# Mutating a nanobody against a Wallemia mellicola inhibitor I9 protein

The target was the inhibitor I9 domain-containing protein from Wallemia mellicola: MNAEQHERYIVVFKDSASDAEIKNYAQEVESGGGKIVHHYNPDGIMKSFAGHIPQNVYTSLSAQSGQSPIDFIEKDKEMKIQ

The starting nanobody, numbered sequentially along its chain, was: QVQLQESGGGLVQAGGSLRLSCAASGTIFRIYIAGWYRQAPGKEREFVATITSGGRTKYADSVKGRFTISRDNAKNTVYLQMNSLKPEDTAVYYCAVLVFPDDYDGPAEDYWGQGTQVTVSS

Predicted complex (target, then binder):
Amino acid sequence: MNAEQHERYIVVFKDSASDAEIKNYAQEVESGGGKIVHHYNPDGIMKSFAGHIPQNVYTSLSAQSGQSPIDFIEKDKEMKIQ
Amino acid sequence: QVQLQESGGGLVQAGGSLRLSCAASGTIFRIYIAGWYRQAPGKEREFVATITSGGRTKYADSVKGRFTISRDNAKNTVYLQMNSLKPEDTAVYYCAVLVFPDDYDGPAEDYWGQGTQVTVSS
Repeated sequence: MNAEQHERYIVVFKDSASDAEIKNYAQEVESGGGKIVHHYNPDGIMKSFAGHIPQNVYTSLSAQSGQSPIDFIEKDKEMKIQ
Repeated sequence: QVQLQESGGGLVQAGGSLRLSCAASGTIFRIYIAGWYRQAPGKEREFVATITSGGRTKYADSVKGRFTISRDNAKNTVYLQMNSLKPEDTAVYYCAVLVFPDDYDGPAEDYWGQGTQVTVSS
């Protein structure tokens, strides 16, 4: 799989989401052919990860967000600040 | 390296307002997520607010409706407007950012400020 062909997203989780749940969702992305570029950091500023997510995986995650630990999914847009 | 400088803290009476600022500087970087956290003495650090590069915001229930996070991407600065302050808002407030390096293939990194004291008297 060429990960550069998939759109890049940030997946943000509800405060109630456990570390294990977040890591399981990141694994689902990888299993579906995606690539995590920002791994979940339990000591970080937000319960989130970012990666290149295949469209079918994105659709599956988006359909679940109301009944899952996912709060929202946002499309990441490259912006270089100089 | 990214450097964060918080300002705007101080002593204020209950019901008052403060505006915290967090200026980010350094080499080439892009702020992906920015946020504010706070820590009262003897307590764990707690989430206050975050804002994404797309402008989506998230707040702790205890501050919702009273605090507003915003960002000025041109100045690489993040703000926290704190209204209707209560004594229980007393804490050291920390700015934090998640940045992507210039190399899009590199891992994102978290940076934390040194904190600014907010004291709300009754």

All structures and outcomes here were predicted by computation, and none was measured.

1. G54K put lysine in place of a CDR2 glycine that lightly touched the target's Glu74. Predicted affinity was essentially unchanged, so the starting design remained the template. Lys54 only grazed the target's Glu74 and Lys75, suggesting that its charge found no firm partner.

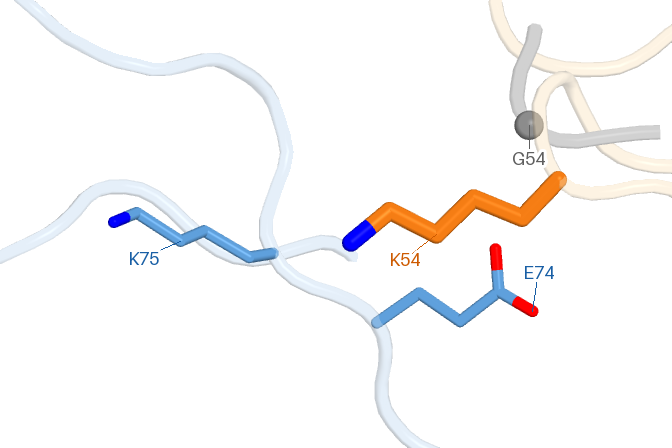
G54K beside target Glu74 and Lys75, with the old residue gray, the new one orange and target residues blue. Here and below, any dashes link polar atoms that lie close in one sampled model; the discussion ignores those that don't recur across predictions.

2. Y32H changed a CDR1 tyrosine that lay against the target's Ile10 and Asp76. The calculation had no preference. His32 kept both contacts and hydrogen-bonded to Asp76, which the binder's Phe100 now also touched. The new bond may merely have replaced one with water.

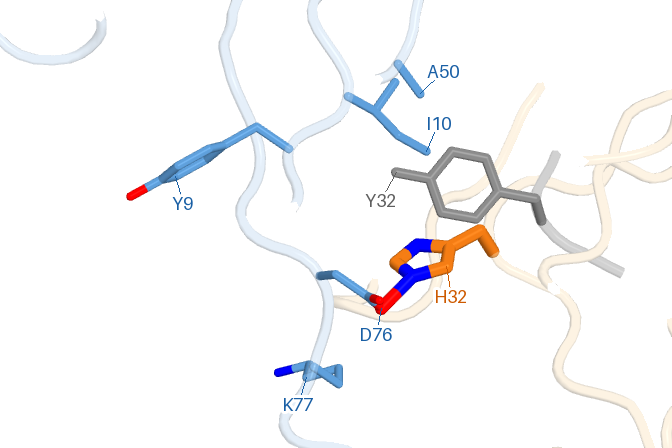
Y32H near target Ile10 and Asp76.

3. V99A, Y104E and D110E altered CDR3. Val99 had no lasting target contact, Tyr104 brushed the target's Arg8, and Asp110 hydrogen-bonded to its Asn41. The variant was predicted to bind about as well as the template. Glu104 bonded to Arg8 through its backbone and Glu110 met the target's His38 and Gly44, but the binder's Lys58 lost its salt bridge to target Asp71. Gains and losses may have cancelled.

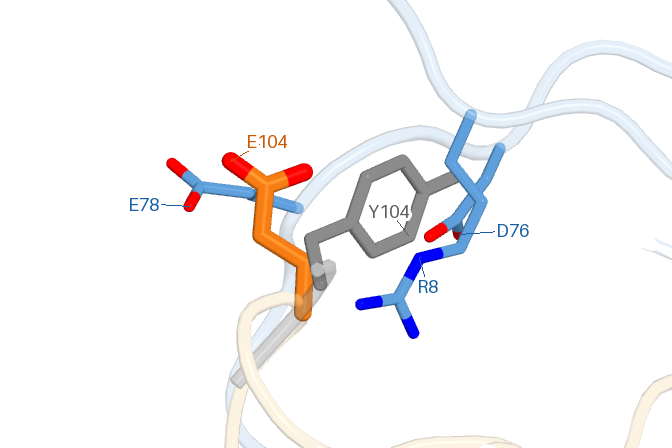
Y104E near target Arg8, with the old binder overlaid on the new pose.

4. R30K was paired with Y104F. In CDR1, Arg30 formed a salt bridge with the target's Asp76, lay against its Glu78 and Met79, and bonded to the Met79 backbone, though close to the like-charged target Arg8. The pair was predicted to be tolerated, without gain. Lys30 kept the salt bridge and bonded to the target's Lys77 backbone, while Phe104 engaged Arg8. These conservative mutations probably preserved similar chemistry.

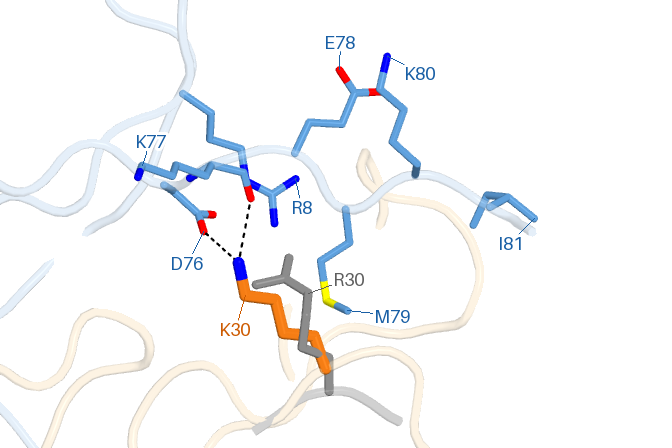
R30K near target Asp76, Lys77 and Met79.

5. R30L and Y104Q replaced the same salt-bridging arginine and loosely placed tyrosine. Predicted affinity hardly moved. Leu30 only skimmed the target's Arg8, Asp76 and Lys77, and Gln104 only brushed Arg8. Relief of repulsion from Arg8 may have offset the lost salt bridge.

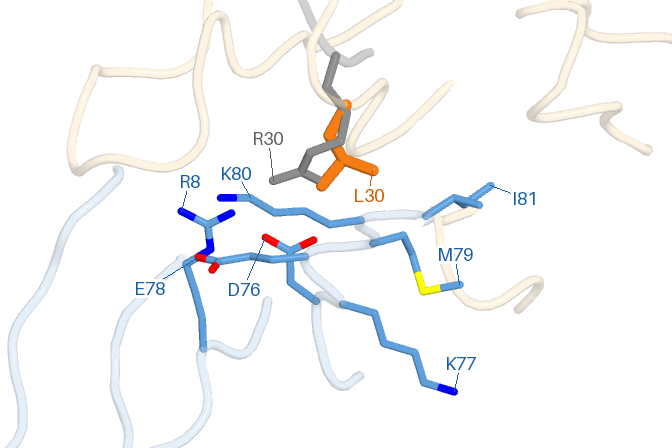
R30L near target Arg8, Asp76 and Lys77.

6. S53L, at a CDR2 serine with no persistent target contact, joined Y104E and D110E. The calculation rated the variant level with the template. Leu53 made only glancing contacts, Glu104 formed a salt bridge with the target's Lys77, and Glu110 bonded to the target's Ile45 backbone instead of Asn41. The contacts did not explain the lack of gain.

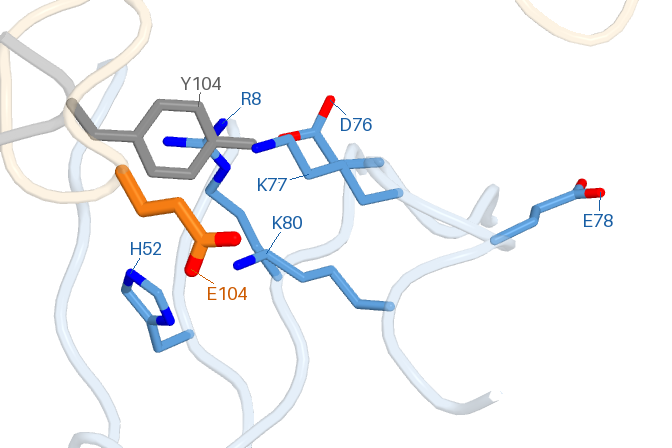
Y104E near target Arg8 and Lys77.

7. R30S, Y104P and D110E changed the residues facing the target's Asp76, Arg8 and Asn41, respectively. They were predicted neither to stabilize nor to destabilize the complex. Ser30 made little contact, but hydrogen bonds linked Pro104 to target Arg8 and His52, Glu110 to target Ile45, and the binder's Ala108 to target Val37. CDR3 may have compensated for CDR1.

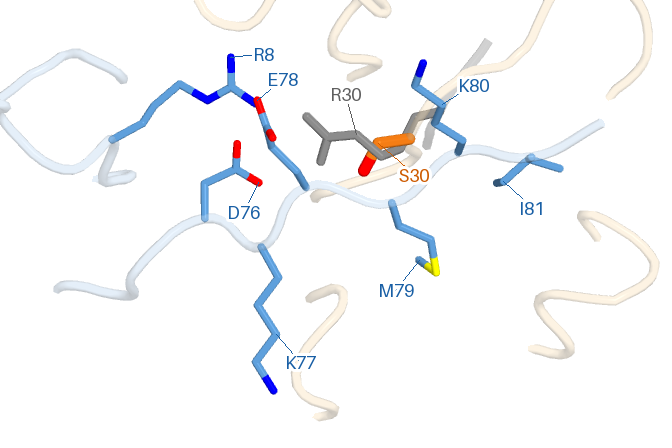
R30S near target Lys77 and Met79.

8. F29W and R30F replaced a phenylalanine that grazed the target's Ile81 and the arginine paired with its Asp76. Predicted binding stayed about the same. Trp29 rested on the target's Met79, perhaps taking over part of the arginine's role, while Phe30 scarcely reached Asp76.

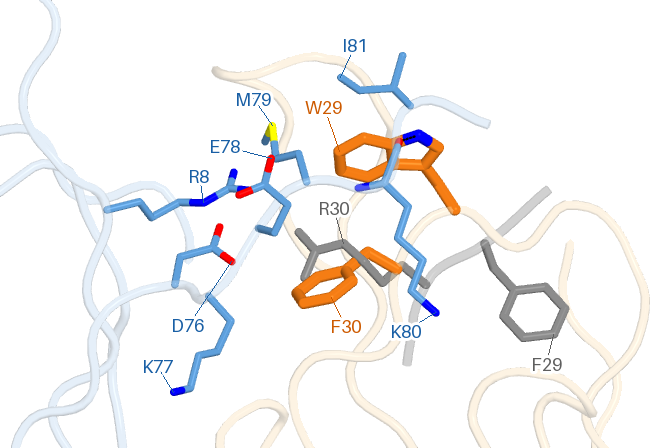
F29W and R30F near target Asp76, Met79 and Ile81.

9. K58R, made with Y104V, changed a CDR2 lysine that formed salt bridges with the target's Asp15 and Asp71. The pair was predicted to be neutral. Arg58 retained both bridges and reached the target's Phe72, while Val104 made no lasting contact. Either positive side chain apparently suited these aspartates.

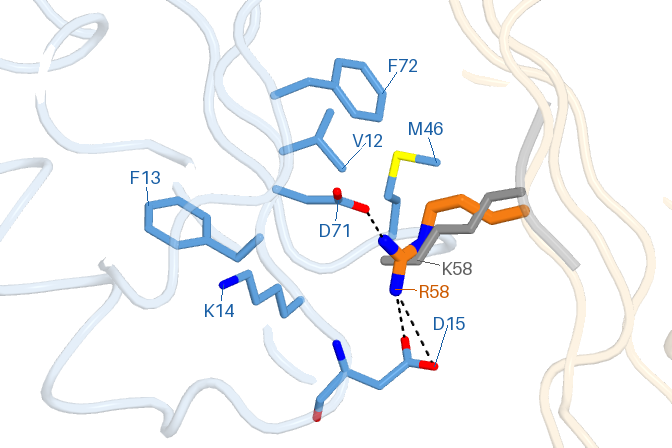
K58R near target Asp15, Asp71 and Phe72.

10. I33L accompanied Y104I. The binder's Ile33 sat against the target's hydrophobic Ile10, Ile45 and Met46. The variant was predicted to bind no better or worse. Leu33 kept Ile10 and Met46, probably preserving enough nonpolar contact, and the Ile104 backbone bonded to the target's Arg8.

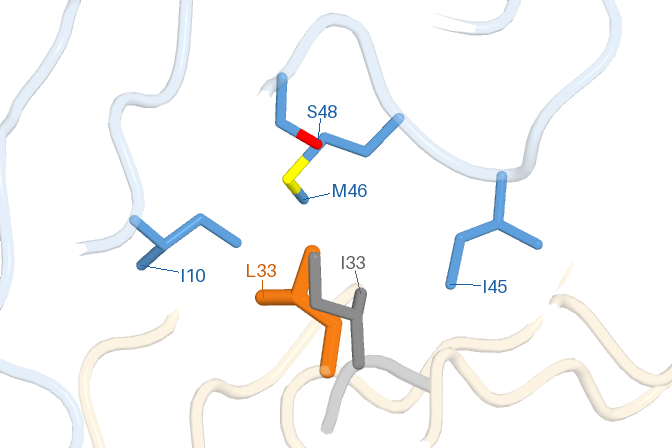
I33L near target Ile10, Ile45 and Met46.

11. Y32I and D110E replaced the tyrosine against the target's Ile10 and Asp76 and the aspartate bonded to its Asn41. Predicted affinity was higher, and this variant became the template. Ile32 made only light contact, while Glu110 lay against target Gly44 and Ile45 and bonded to the latter's backbone. The binder's Phe100 met target Asp76, and its Ala108 formed a backbone hydrogen bond with target Val37. Because D110E had brought no gain in earlier combinations, the benefit may have depended on Y32I or on the pairing.

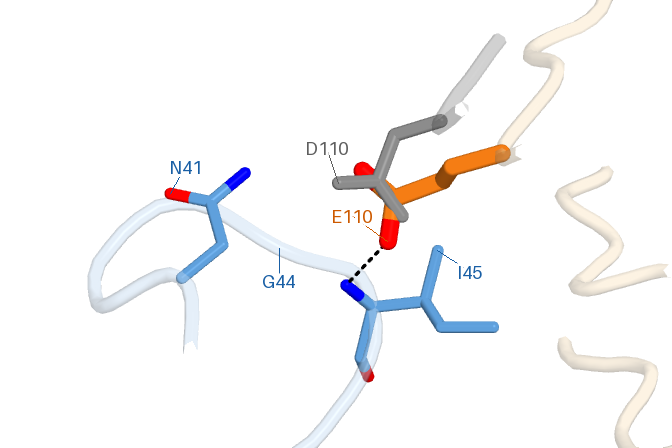
D110E near target Asn41, Gly44 and Ile45.

12. D103Q and E110Y changed an aspartate that brushed the target's Arg8 and the glutamate bonded to its Ile45 backbone. The calculation disfavored the variant. Gln103 grazed target Ile81, and Tyr110 hydrogen-bonded to target His38 but no longer to Ile45. Losing that backbone bond may have mattered, though neither mutation was tested alone.

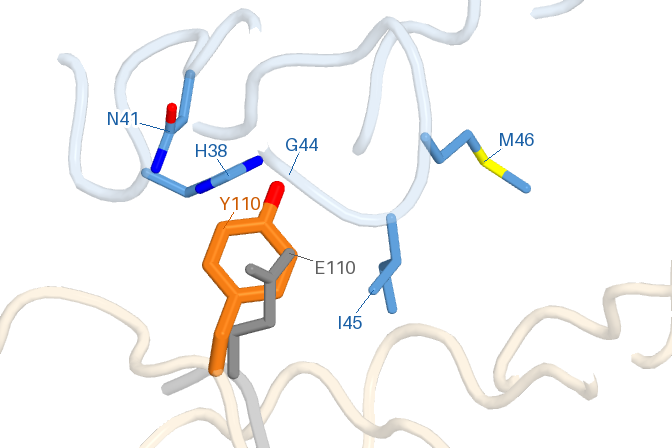
E110Y near target His38, Gly44 and Ile45.

13. P107G and A108M altered CDR3 where Pro107 skimmed the target's Val37, and Ala108 bonded to that residue's backbone and touched target His38. The pair was predicted to destabilize the complex. Met108 kept the His38 contact but lost the backbone bond, and other contacts disappeared, including a salt bridge from binder Asp105 to target Lys35. Added flexibility, added bulk or both may have unsettled the loop.

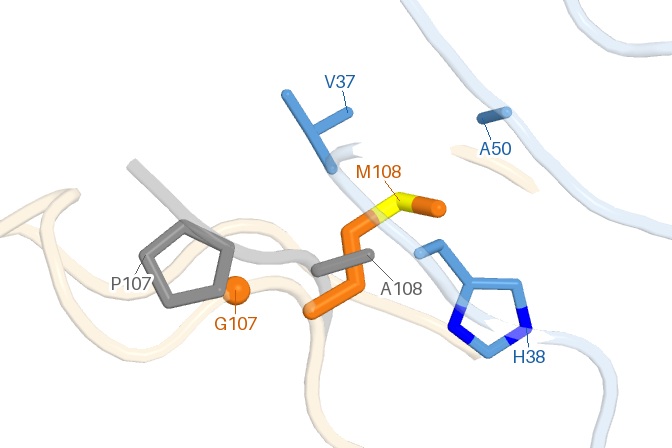
P107G and A108M near target Val37 and His38.

14. G54F and P107D replaced the glycine whose backbone now bonded to the target's Glu74 and the proline beside its Val37. This variant was predicted to bind better and became the template. Phe54 lay against Glu74, while Asp107 made only light contact. The binder's Tyr104, Asp105 and Glu110 gained contacts with target His52, Lys35 and His38, respectively, so a better-seated CDR3 may have contributed.

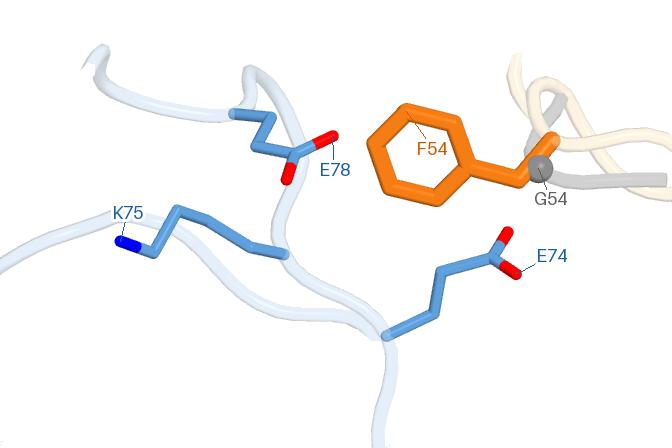
G54F near target Glu74 and Lys75.

15. S53D, F54L and D102G came together. Ser53 grazed the target's Glu74, Phe54 rested on it, and Asp102 had no regular partner on the target. The calculation favored the set, which was carried forward. The backbones of Asp53 and Leu54 both bonded to Glu74, Leu54 also reached target Lys77, and Gly102 stayed unengaged. A closer CDR2 backbone fit was a plausible reason, although no single mutation could be credited.

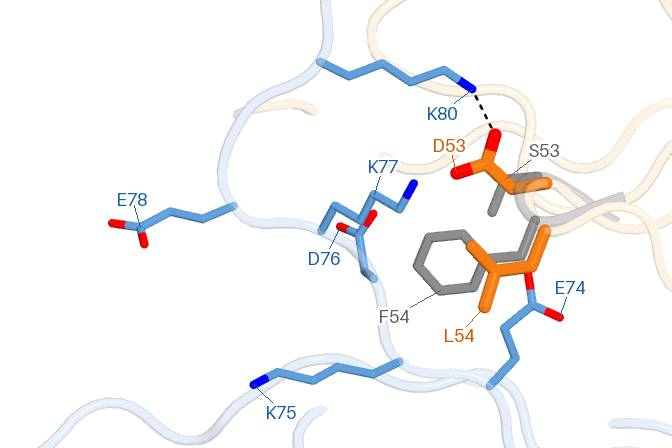
S53D and F54L near target Glu74 and Lys77.

16. K58G and L98H replaced the lysine paired with the target's Asp15 and a CDR3 leucine against its His38. Predicted affinity was far lower. The calculation could not place the binder reliably, so no new contacts could be read. Removing the salt bridge, making a nonpolar contact polar, or both could have been responsible.

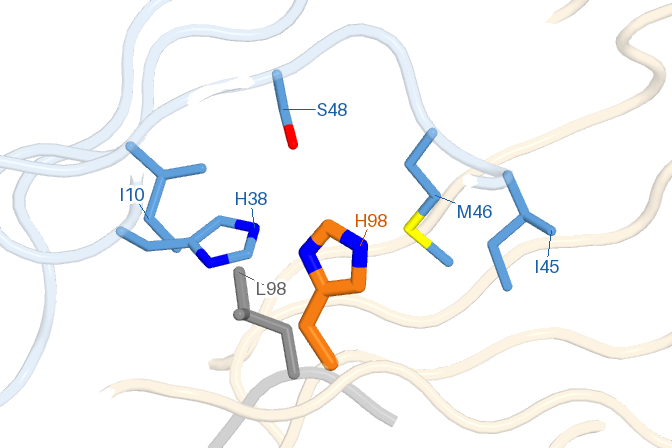
L98H near target His38 and Ile45.

17. L98I and F100S changed that same leucine and a phenylalanine lying against the target's Arg8, Ala50 and Asp76. The pair was predicted to be severely damaging. Ile98 touched target His38 and Ile45, and Ser100 hydrogen-bonded to Arg8 and Asp76, while the binder's Glu110 no longer lay against His38. Serine's bonds probably could not replace a broad aromatic surface, though L98I may have shared the blame.

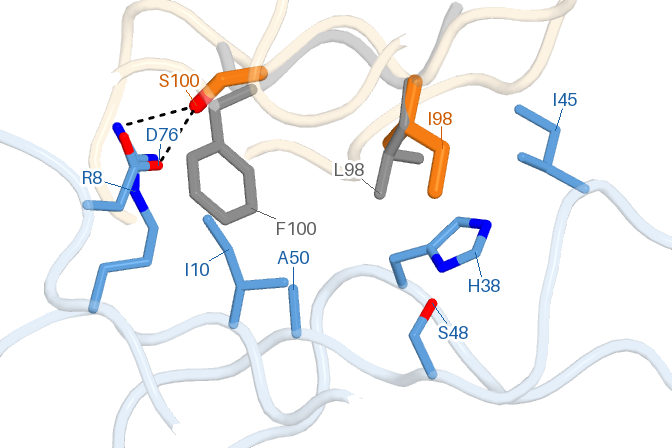
L98I and F100S near target Arg8, His38, Ala50 and Asp76.

18. L54E alone replaced the leucine that contacted the target's Glu74 and Lys77. It was predicted to be advantageous and entered the template. Glu54 kept the backbone bond to Glu74 and formed a salt bridge with Lys77, while the binder's Tyr104 reached target Ile81. These gains apparently outweighed the like charges of Asp53 and Glu54 near Glu74, and the loss of salt bridges from binder Arg30 and Asp105 to target Asp76 and Lys35.

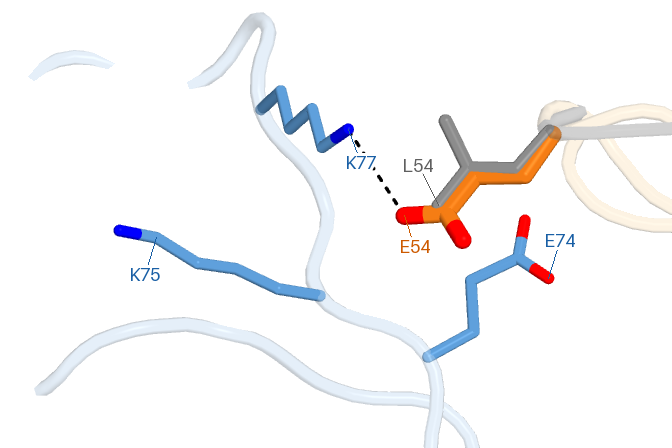
L54E near target Glu74 and Lys77.

19. R56W and V97A replaced a CDR2 arginine that lay on the target's Phe72 and paired with its Glu74, and a CDR3 valine that grazed its Ile45. The variant was predicted to bind far worse. Trp56 merely brushed Glu74, Ala97 remained marginal, and the binder's Tyr104 lost contact with target Gln5 and Ile81. Losing a positive charge amid several acidic residues was a likely cause, although V97A could also have disturbed CDR3.

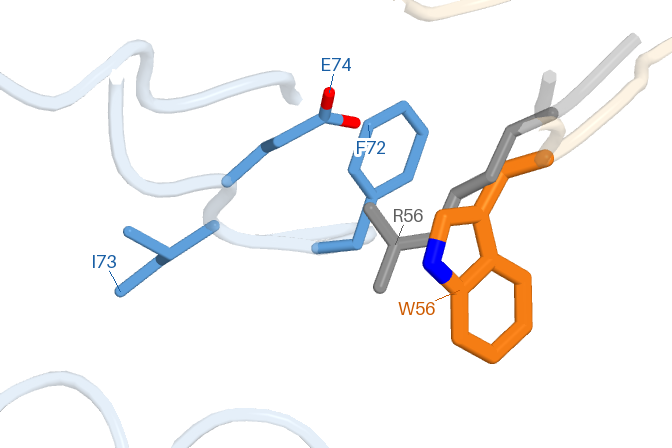
R56W near target Phe72 and Glu74.

The best design was variant 18, which carried Y32I, S53D, G54E, D102G, P107D and D110E and was predicted to bind far better than the start. Its sequence was: QVQLQESGGGLVQAGGSLRLSCAASGTIFRIIIAGWYRQAPGKEREFVATITDEGRTKYADSVKGRFTISRDNAKNTVYLQMNSLKPEDTAVYYCAVLVFPGDYDGDAEEYWGQGTQVTVSS

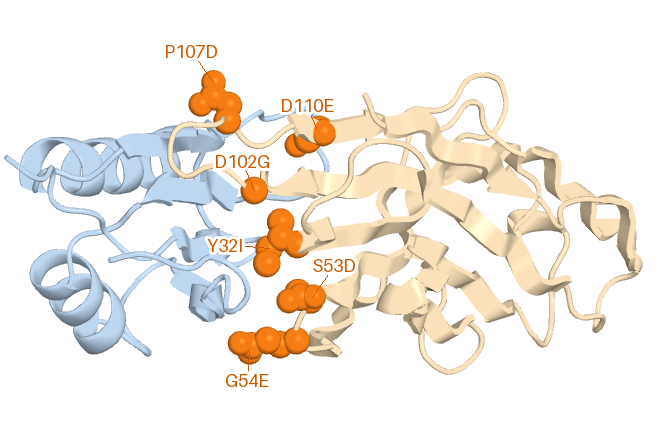
The final complex, with the target pale blue, the binder pale orange and side chains that differ from the start as orange spheres.

Against this target, the predictions favored a binder with nonpolar contacts supported by backbone hydrogen bonds and well-placed charges. The binder's Ile32 and Ile33 covered the target's Ile10 and Met46 patch, while its Tyr37, Ala96 and Trp112 gathered around target Ile45. In CDR3, the favored designs kept Leu98 against target His38, aromatic Phe100 across target Arg8, Ala50 and Asp76, small Ala108 at the target's Val37 backbone, and Glu110 at its Ile45 backbone. In CDR2, they combined backbone bonds to target Glu74 with complementary charges: Glu54, Arg56 and Lys58 facing the target's Lys77, Glu74 and Asp15, respectively.

Binder positions 30 and 104 accepted varied side chains in the starting design, without predicted gain. The calculation disfavored variants that removed the positive charge at 56 or 58, put polar residues at 98 or 100, or added bulk at 108 or 110, although each of those mutations was tested alongside another.